User: My target is a DUF2019 domain-containing protein from Aurantimonadaceae, possibly just one domain of it. Where does my antibody Fv sit on it?

Target: MRPINLTTASIDDLVAYFAELGVAEDETELRSAQATINRLVRRRFAVENELKARTGDQRRQLSHYYDHPNIQVQLNAATATLALFPTQARGDRELEGRTL

Starting Fv: VH: QVQLVQSGAEVKKPGASVKVSCKASGYTFTYYYMNWVRQAPGQGLEWMGNIFPLIDYTNYNEKFKNRVTMTRDTSTSTVYMELSSLRSEDTAVYYCARDGDDDFSYWGQGTLVTVSS VL: DIVMTQSPDSLAVSLGERATINCKSSQSLLDDIDDENYLTWYQQKPGQPPKLLIYWASNRASGVPDRFSGSGSGTDFTLTISSLQAEDVAVYYCQNDYGTSLTFGGGTKVEIK

Here is the predicted structure of the unmutated complex.
Amino acid sequence: MRPINLTTASIDDLVAYFAELGVAEDETELRSAQATINRLVRRRFAVENELKARTGDQRRQLSHYYDHPNIQVQLNAATATLALFPTQARGDRELEGRTL
Amino acid sequence: QVQLVQSGAEVKKPGASVKVSCKASGYTFTYYYMNWVRQAPGQGLEWMGNIFPLIDYTNYNEKFKNRVTMTRDTSTSTVYMELSSLRSEDTAVYYCARDGDDDFSYWGQGTLVTVSS
Amino acid sequence: DIVMTQSPDSLAVSLGERATINCKSSQSLLDDIDDENYLTWYQQKPGQPPKLLIYWASNRASGVPDRFSGSGSGTDFTLTISSLQAEDVAVYYCQNDYGTSLTFGGGTKVEIK
């Protein structure tokens, strides 16, 4: 997975990268070992931390992924935004749990 | 198997536009960036930009930003690169190339675009 | 934007001898999250699209012979062909694989001396 410089990247770049990491996490069963999954998750947490540090806590932009077509991206977005939008993020996670 | 099949060669006049297509198969089309790279005769590789089809997100090389548009059609698994205001310096082979994860790199066959007066 | 500078522009090497190609980036390509250098090497023969040789500065792509090796870190990288073969005559490109603007080096033409 290609990295970007998180501290100089635009908010739009960080938000797009979050989605890219989510689809890569979803496909990992067919592509890679547990070490690769752990690397993807570390990158996603670093993206979340950078968004949190930006003015106004830009993790709010991830709420646009609550209805994303990829389920792992939905779950990642809901989890990342629980502190900001607890009702919306919590509802999204409960809906996903029921489909399993 | 991953395949990238590009549209055929084009001959254009200065000032016109060209739209090159790249049809992808053998993988989940929306999950990978598609890059466009050009090569003028006898010259090196020049990255023009890319598109992430899932969210229609584009990144353009600043050199081309005002003249290039990259789009996709998810129903046909096809990306497009359109270059406007063509000049003779735009004569090149244009490649689409999909990002690899680890040791993958997939390239289209190339599309020759000739710009001549 | 990251500027990629290759040297030399061309290189003539006797069969079986070592060929060395250098690539320098204007910014570090080392990612501190996974400690990998995001530098890619390509080989291109006339009339063909580029072929991946090395990813992450030092990892050979599948099917690439052991005589190809990549090394370096941060801003300074090297492609080495330990024993040049006739089929290695090509142009070699480095590319930054870091960030949202993916630039190529100018290329190095390798020929038999």
């Amino acid at each position: 997975m290609r990295p970007i410089n998180l501290t100089t990247a635009s908010i739009d770049d960080l938000v797009a990268y979050f989605a890219e990491l989510g689809v890569a996490e979803d496909e990992t069963e067919l592509r890679s070992a547990q070490a690769t999954i752990n690397r993807l998750v570390r990158r996603r947490f670093a993206v979340e931390n950078e968004l949190k540090a930006r003015t106004g806590d830009q993790r709010r932009q991830l709420s646009h992924y609550y209805d994303h077509p990829n389920i792992q991206v939905q779950l990642n977005a809901a989890t990342a935004t629980l502190a900001l939008f607890p009702t919306q993020a919590r509802g999204d996670r409960e809906l996903e749990g029921r489909t399993l | 198997q991953v395949q990238l099949v590009q549209s055929g060669a084009e001959v254009k006049k200065p000032g016109a536009s060209v739209k090159v297509s790249c049809k992808a198969s053998g993988y989940t089309f929306t999950y990978y960036y598609m890059n466009w790279v050009r090569q003028a005769p006898g010259q090196g590789l020049e990255w023009m930009g890319n598109i992430f089809p899932l969210i229609d997100y584009t990144n353009y090389n600043e050199k081309f930003k005002n003249r290039v548009t990259m789009t996709r059609d998810t129903s046909t698994s096809t990306v497009y690169m359109e270059l406007s205001s063509l000049r003779s310096e735009d004569t090149a082979v244009y490649y689409c190339a999909r990002d690899g994860d680890d040791d993958f790199s997939y390239w289209g066959q190339g599309t020759l675009v000739t710009v001549s007066s | 934007d990251i500027v990629m500078t290759q040297s030399p522009d061309s290189l003539a090497v006797s069969l079986g001898e070592r060929a060395t190609i250098n690539c320098k980036s204007s910014q570090s390509l080392l990612d501190d999250i996974d400690d990998e250098n995001y530098l890619t090497w390509y080989q291109q023969k006339p009339g063909q699209p580029p072929k991946l040789l090395i990813y992450w500065a030092s990892n050979r792509a599948s099917g690439v012979p052991d005589r190809f090796s990549g090394s370096g870190s941060g801003t300074d990288f090297t492609l080495t062909i330990s024993s040049l073969q006739a089929e290695d005559v090509a142009v070699y490109y480095c590319q930054n694989d870091y960030g949202t603007s993916l630039t190529f080096g100018g290329g190095t033409k390798v020929e038999i001396k």

Expert: The site is largely helical. The heavy chain faces an acidic stretch including target D13, E20 and E27, while the light chain faces the N-terminal loop and target R39, R42 and R43. Numbering is sequential along each chain. Every structure and binding outcome here is a computational prediction, not a measurement. Each variant is compared with the baseline, the best design so far.

User: What does heavy-chain L54F + Y57L with light-chain D35G do? L54 touches target H68, Y57 lies against D12, D13 and A16 and hydrogen-bonds to D13, and D35 has no stable contact.

Expert: It is expected to hurt, and the complex cannot be placed reliably. Leucine lacks tyrosine's hydrogen-bonding hydroxyl, a possible cause, but no substitution is isolated.

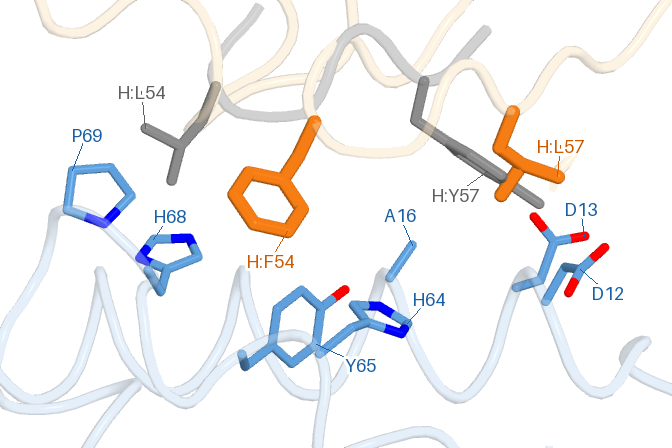
Heavy-chain Y57L and L54F near target D13, A16 and H68, with old side chains gray, new ones orange and target residues blue. Only one of the repeated predictions is pictured each time, with dashes for its possible hydrogen bonds; the text goes by what most predictions agree on, which may be fewer bonds.

User: And heavy-chain Y31Q + F52Y? Y31 rests on target V23 and E27 and hydrogen-bonds to N70; F52 covers A19 and E20.

Expert: This variant comes out behind in the prediction, with no trustworthy pose. Losing the ring at 31 or crowding a hydroxyl in at 52 could be responsible.

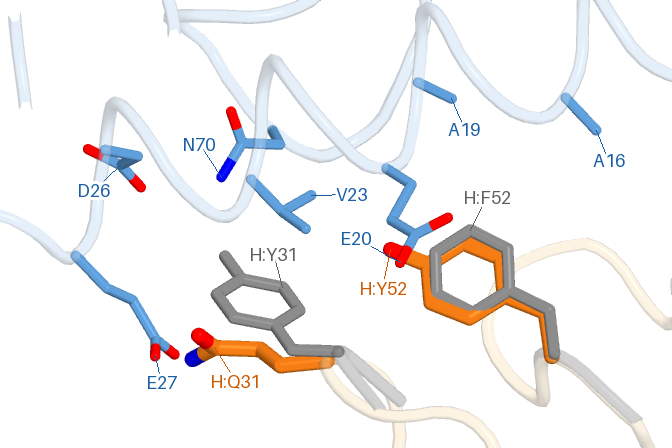
Heavy-chain Y31Q + F52Y laid onto the baseline pose, near target A19, E20, V23 and E27.

User: What about heavy-chain L54K + D99M with light-chain Y98P? L54 meets target H68, D99 forms a salt bridge with R2, and Y98 lines P3, I4 and N5.

Expert: Binding is predicted to weaken, and the placement is uncertain. The variant removes both a charge partner and an aromatic ring from beside the target's N-terminal loop; either might matter.

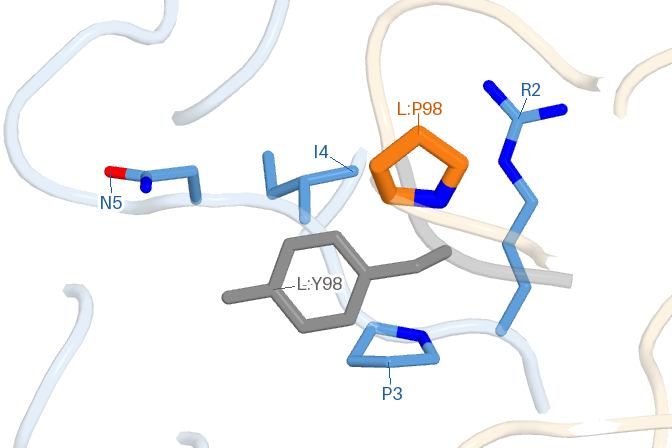
Light-chain Y98P beside target R2, P3, I4 and N5.

User: Heavy-chain D101 only grazes target M1 and R31. How does D101Y fare?

Expert: The prediction is about level. Tyrosine settles against target M1, A24 and E27, but the added contact brings no clear advantage, so it is not kept.

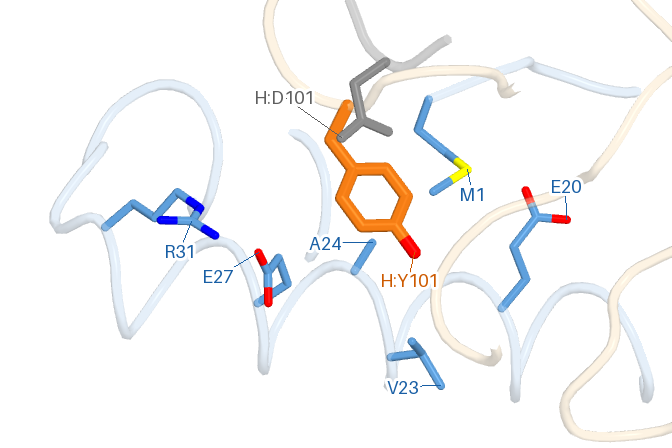
Heavy-chain D101Y near target M1, A24 and E27.

User: Light-chain D34 forms salt bridges with target R39 and R43. What happens with D34S?

Expert: It is expected to be a weaker binder, with no dependable pose. Neutral serine cannot offset the arginines' charge, which this baseline may rely on.

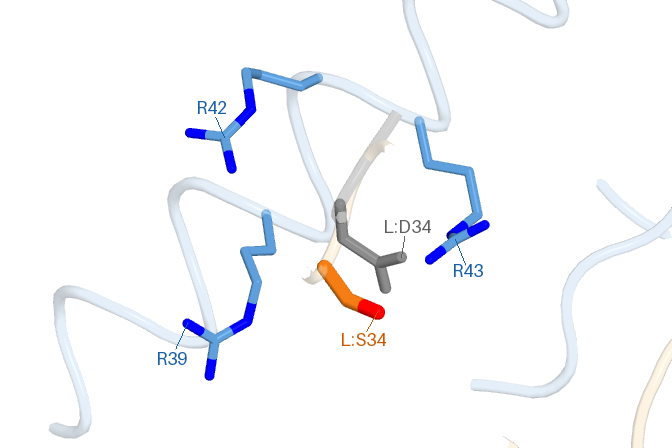
Light-chain D34S facing target R39, R42 and R43.

User: How about heavy-chain G100A with light-chain L102Q? G100 has no lasting contact, and L102 leans on target R2.

Expert: The pair is expected to hurt. The pose is too uncertain to show why.

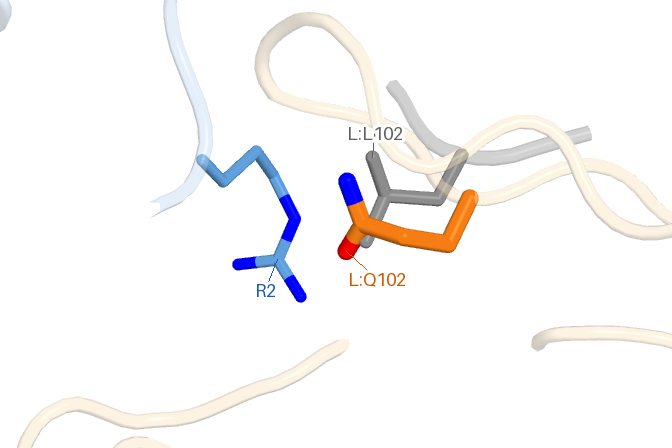
Light-chain L102Q next to target R2.

User: And light-chain L102Q alone, replacing that same leucine against target R2?

Expert: It too comes out behind in the prediction, again without a reliable placement. Glutamine is enough to hurt in these surroundings, though G100A's own effect remains unknown.

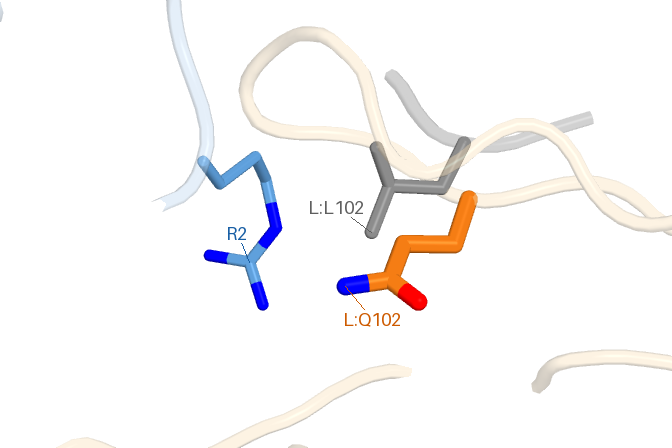
Light-chain L102Q beside target R2.

User: What of light-chain I33S + G99H? I33 rests on target R42 and R43, and G99 shares a backbone hydrogen bond with P3.

Expert: They are predicted to weaken binding, leaving the pose unresolved. Serine offers less surface to the arginines, and histidine may crowd the backbone pairing, but their effects cannot be separated.

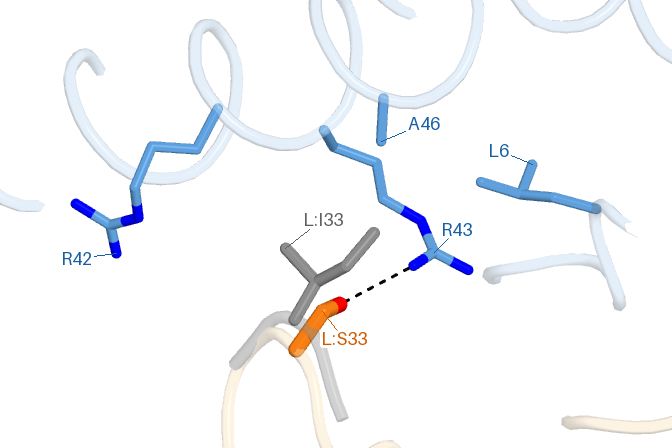
Light-chain I33S near target R42, R43 and A46.

User: What about heavy-chain Y33R + D101Y + D102E? Y33 lies against target E20, D101 brushes M1 and R31, and D102 has no stable contact.

Expert: This is expected to be a stronger binder and becomes the baseline. R33 forms a salt bridge with target E20, Y101 touches M1 and A24 and pairs with M1's backbone, and E102 stays unengaged. Heavy-chain N59 also gains a hydrogen bond to target D13, and light-chain T100 reaches I4. The new charge pair is a plausible contributor, since D101Y alone was neutral, but Y33R is not isolated.

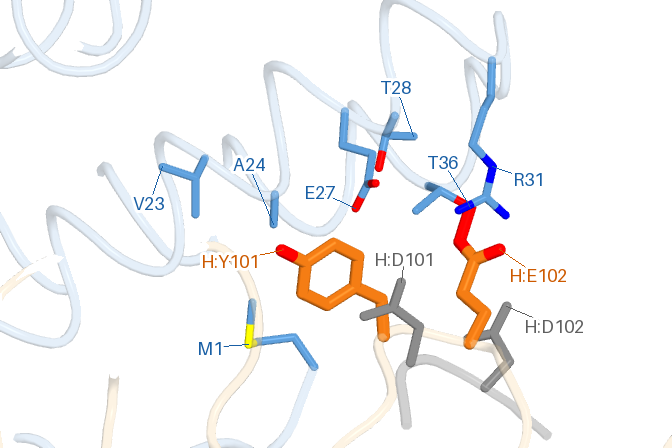
Heavy-chain D101Y and D102E near target M1, A24, E27 and R31.

User: From there, what does heavy-chain L54S with light-chain L102Q do? L54 touches target V23 and H68, and L102 touches R2.

Expert: The combination is expected to help, and both carry forward. S54 hydrogen-bonds to target H68, while Q102 keeps contact with R2 and adds a hydrogen bond. Heavy-chain I55 gains target A19 and Y65, although heavy-chain Y31 loses its bond to N70. Polar partners may suit these polar residues, but L102Q hurt earlier, so either its surroundings matter or L54S outweighs it.

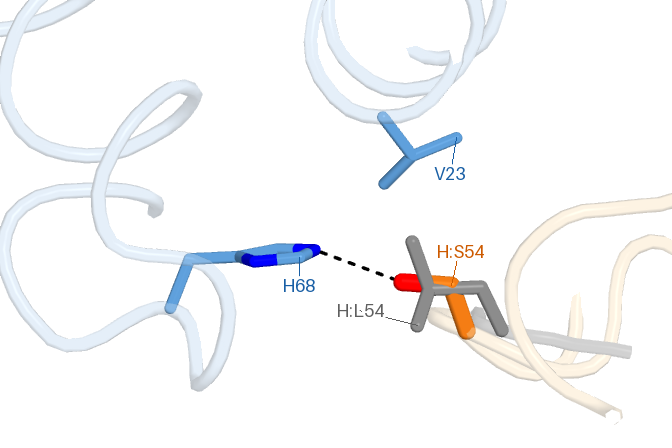
Heavy-chain L54S near target V23 and H68.

User: Light-chain D34 now touches target R39 and pairs with R43. How does D34S do here?

Expert: Predicted binding is essentially unchanged, so the baseline stays. Serine scarcely reaches either arginine, but light-chain I33 picks up contact with target R39 and a backbone hydrogen bond to R42, perhaps compensating.

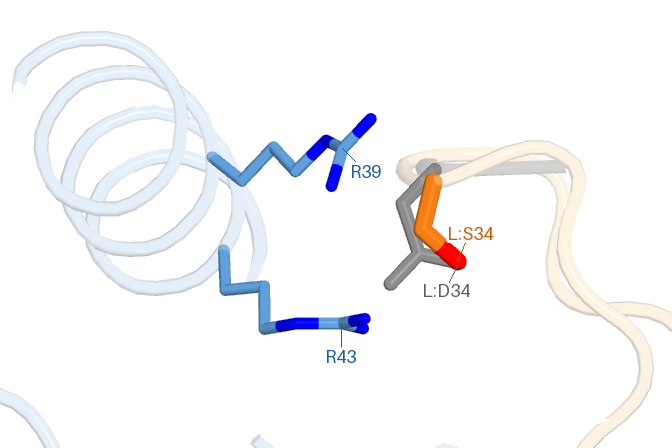
Light-chain D34S near target R39 and R43.

User: And heavy-chain Y101D with light-chain D31Y? Y101 touches target M1 and A24 and bonds to R2's backbone; D31 touches P3 and forms a salt bridge with R43.

Expert: The prediction is roughly a tie, and neither is kept. D101 gains a salt bridge with target R31 but sits near the like-charged E27. Light-chain Y31 lies against target P3 and R43 without the charge pairing. Gains and losses may cancel.

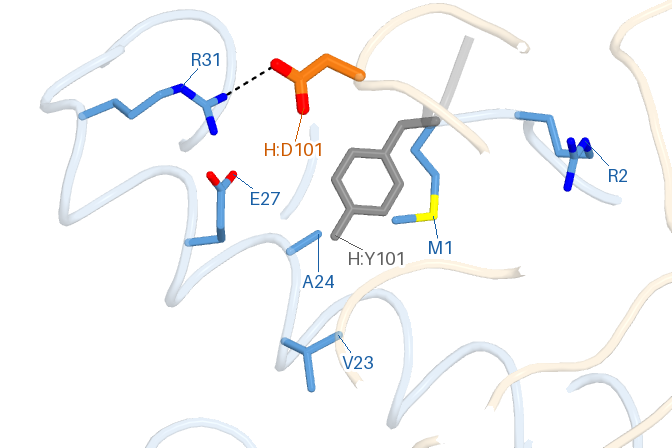
Heavy-chain Y101D near target M1, R2, E27 and R31.

User: What about heavy-chain Y32R + Y101D? Y32 hydrogen-bonds to target E27, and Y101 contacts M1, R2 and A24.

Expert: No clear change is expected, so the baseline holds. R32 pairs with target E27 but approaches R31, while D101 pairs with R31 but approaches E27. With opposite target charges so close together, each attraction seems to bring a repulsion.

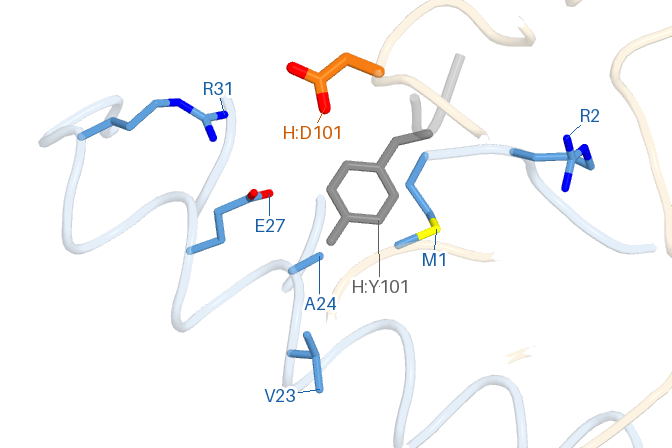
Heavy-chain Y101D beside target M1, A24, E27 and R31.

User: How does light-chain D34Y fare, replacing the aspartate that touches target R39 and pairs with R43?

Expert: It comes out behind in the prediction. Tyrosine spreads over target R39, R42 and R43 and hydrogen-bonds to R39's backbone, and light-chain E36 now pairs with R39. However, the salt bridge from position 34 disappears, light-chain Y38 loses target M1, and heavy-chain Y101 loses its bond to R2. The bulky ring may disturb the fit around the N-terminus.

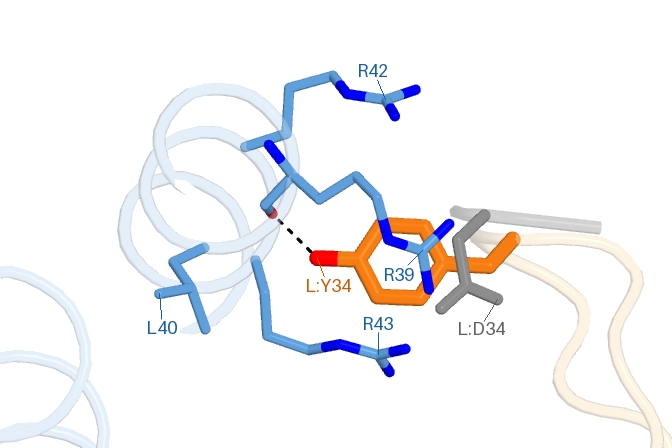
Light-chain D34Y among target R39, R42 and R43.

User: Heavy-chain Y32 hydrogen-bonds to target E27. What does Y32L do?

Expert: It is predicted to strengthen binding greatly and becomes the baseline. Leucine itself makes no stable target contact. Heavy-chain Y31 regains its bond to target N70, and heavy-chain Y101 reaches L30 while losing its bond to R2. The smaller side chain may let neighboring loops settle, but the contacts do not explain so large a gain.

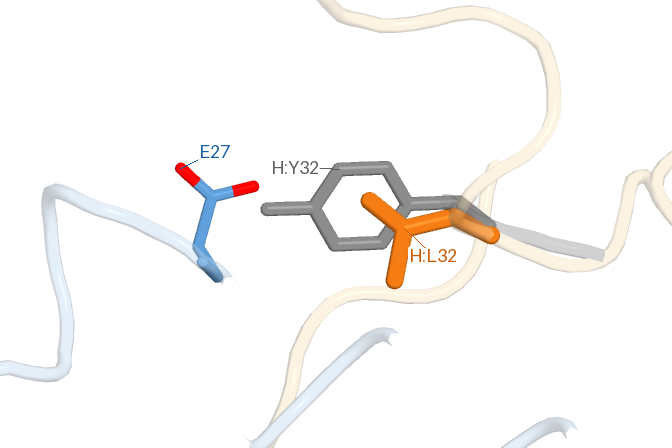
Heavy-chain Y32L near target E27.

User: And heavy-chain D56G with light-chain D34S? D56 has no lasting contact; D34 still touches target R39 and pairs with R43.

Expert: This is expected to be a much weaker binder. G56 makes no stable contact either, S34 only skims target R43, and heavy-chain Y101 loses L30. The missing salt bridge is a likely suspect, though glycine could also loosen its loop.

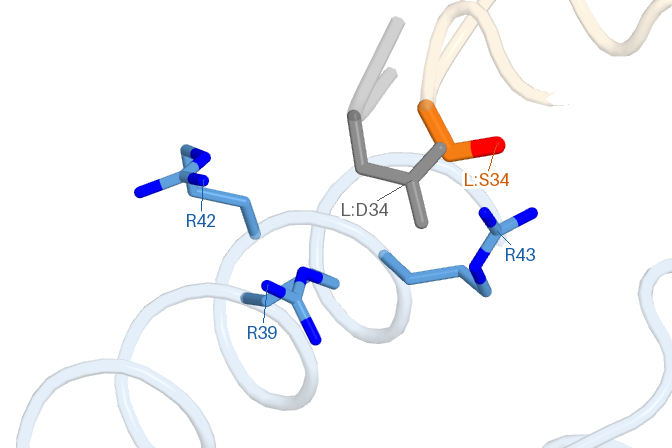
Light-chain D34S beside target R39, R42 and R43.

User: What about light-chain D34S alone, at that same contact with target R39 and R43?

Expert: It falls far behind in the prediction, so the large loss does not require D56G. Serine hardly meets the arginines, and heavy-chain Y101 again loses target L30. Light-chain I33 bonds to target R42 through its backbone, as it did when D34S was neutral, so compensation seems to depend on the rest of the design.

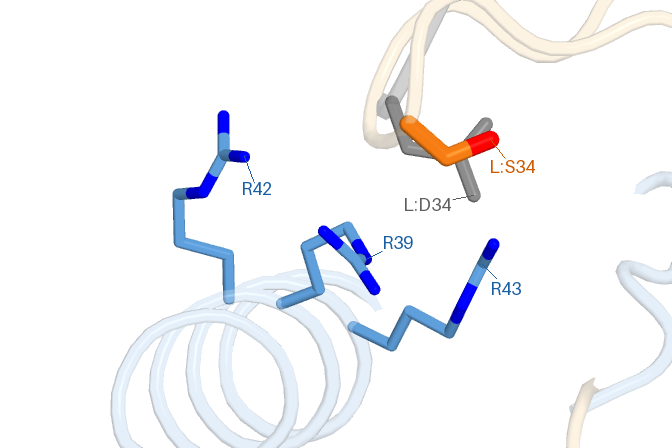
Light-chain D34S opposite target R39, R42 and R43.

User: Which design is best overall?

Expert: The one with heavy-chain Y32L + Y33R + L54S + D101Y + D102E and light-chain L102Q. It is predicted to bind far more strongly than the start, with a confidently modelled interface.

Final Fv: VH: QVQLVQSGAEVKKPGASVKVSCKASGYTFTYLRMNWVRQAPGQGLEWMGNIFPSIDYTNYNEKFKNRVTMTRDTSTSTVYMELSSLRSEDTAVYYCARDGYEDFSYWGQGTLVTVSS VL: DIVMTQSPDSLAVSLGERATINCKSSQSLLDDIDDENYLTWYQQKPGQPPKLLIYWASNRASGVPDRFSGSGSGTDFTLTISSLQAEDVAVYYCQNDYGTSQTFGGGTKVEIK

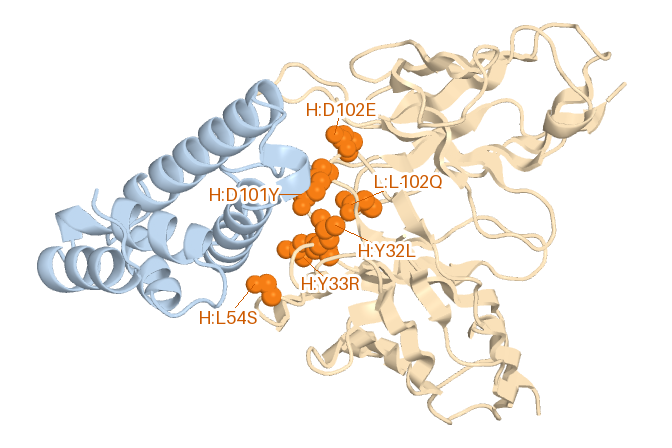
The final complex, with the target pale blue, the binder pale orange and side chains that differ from the start as orange spheres.

User: What does this target want from a binder?

Expert: The predictions favor charges matched to each patch. Aspartates at light-chain 31 and 34 meet target R43, those at heavy-chain 99 and light-chain 97 meet R2, and arginine at heavy-chain 33 meets E20. Light-chain D34 has the clearest support, since no replacement improves on it.

Aromatic residues at heavy-chain 31, 52 and 57 cover the acidic helical face, while light-chain Y38, Y98 and G99 hold the N-terminal loop. Hydrogen-bonding side chains at heavy-chain 54 and light-chain 102 suit target H68 and R2, though they are favored only as a pair. Heavy-chain 32 does best with leucine despite losing a hydrogen bond, and heavy-chain 101 tolerates tyrosine or aspartate.

The predictions argue against serine or tyrosine at light-chain 34, and show no net gain from adding charges between target E27 and R31. They also caution against assuming that more contacts help, or that a substitution harmless in one design stays harmless in another.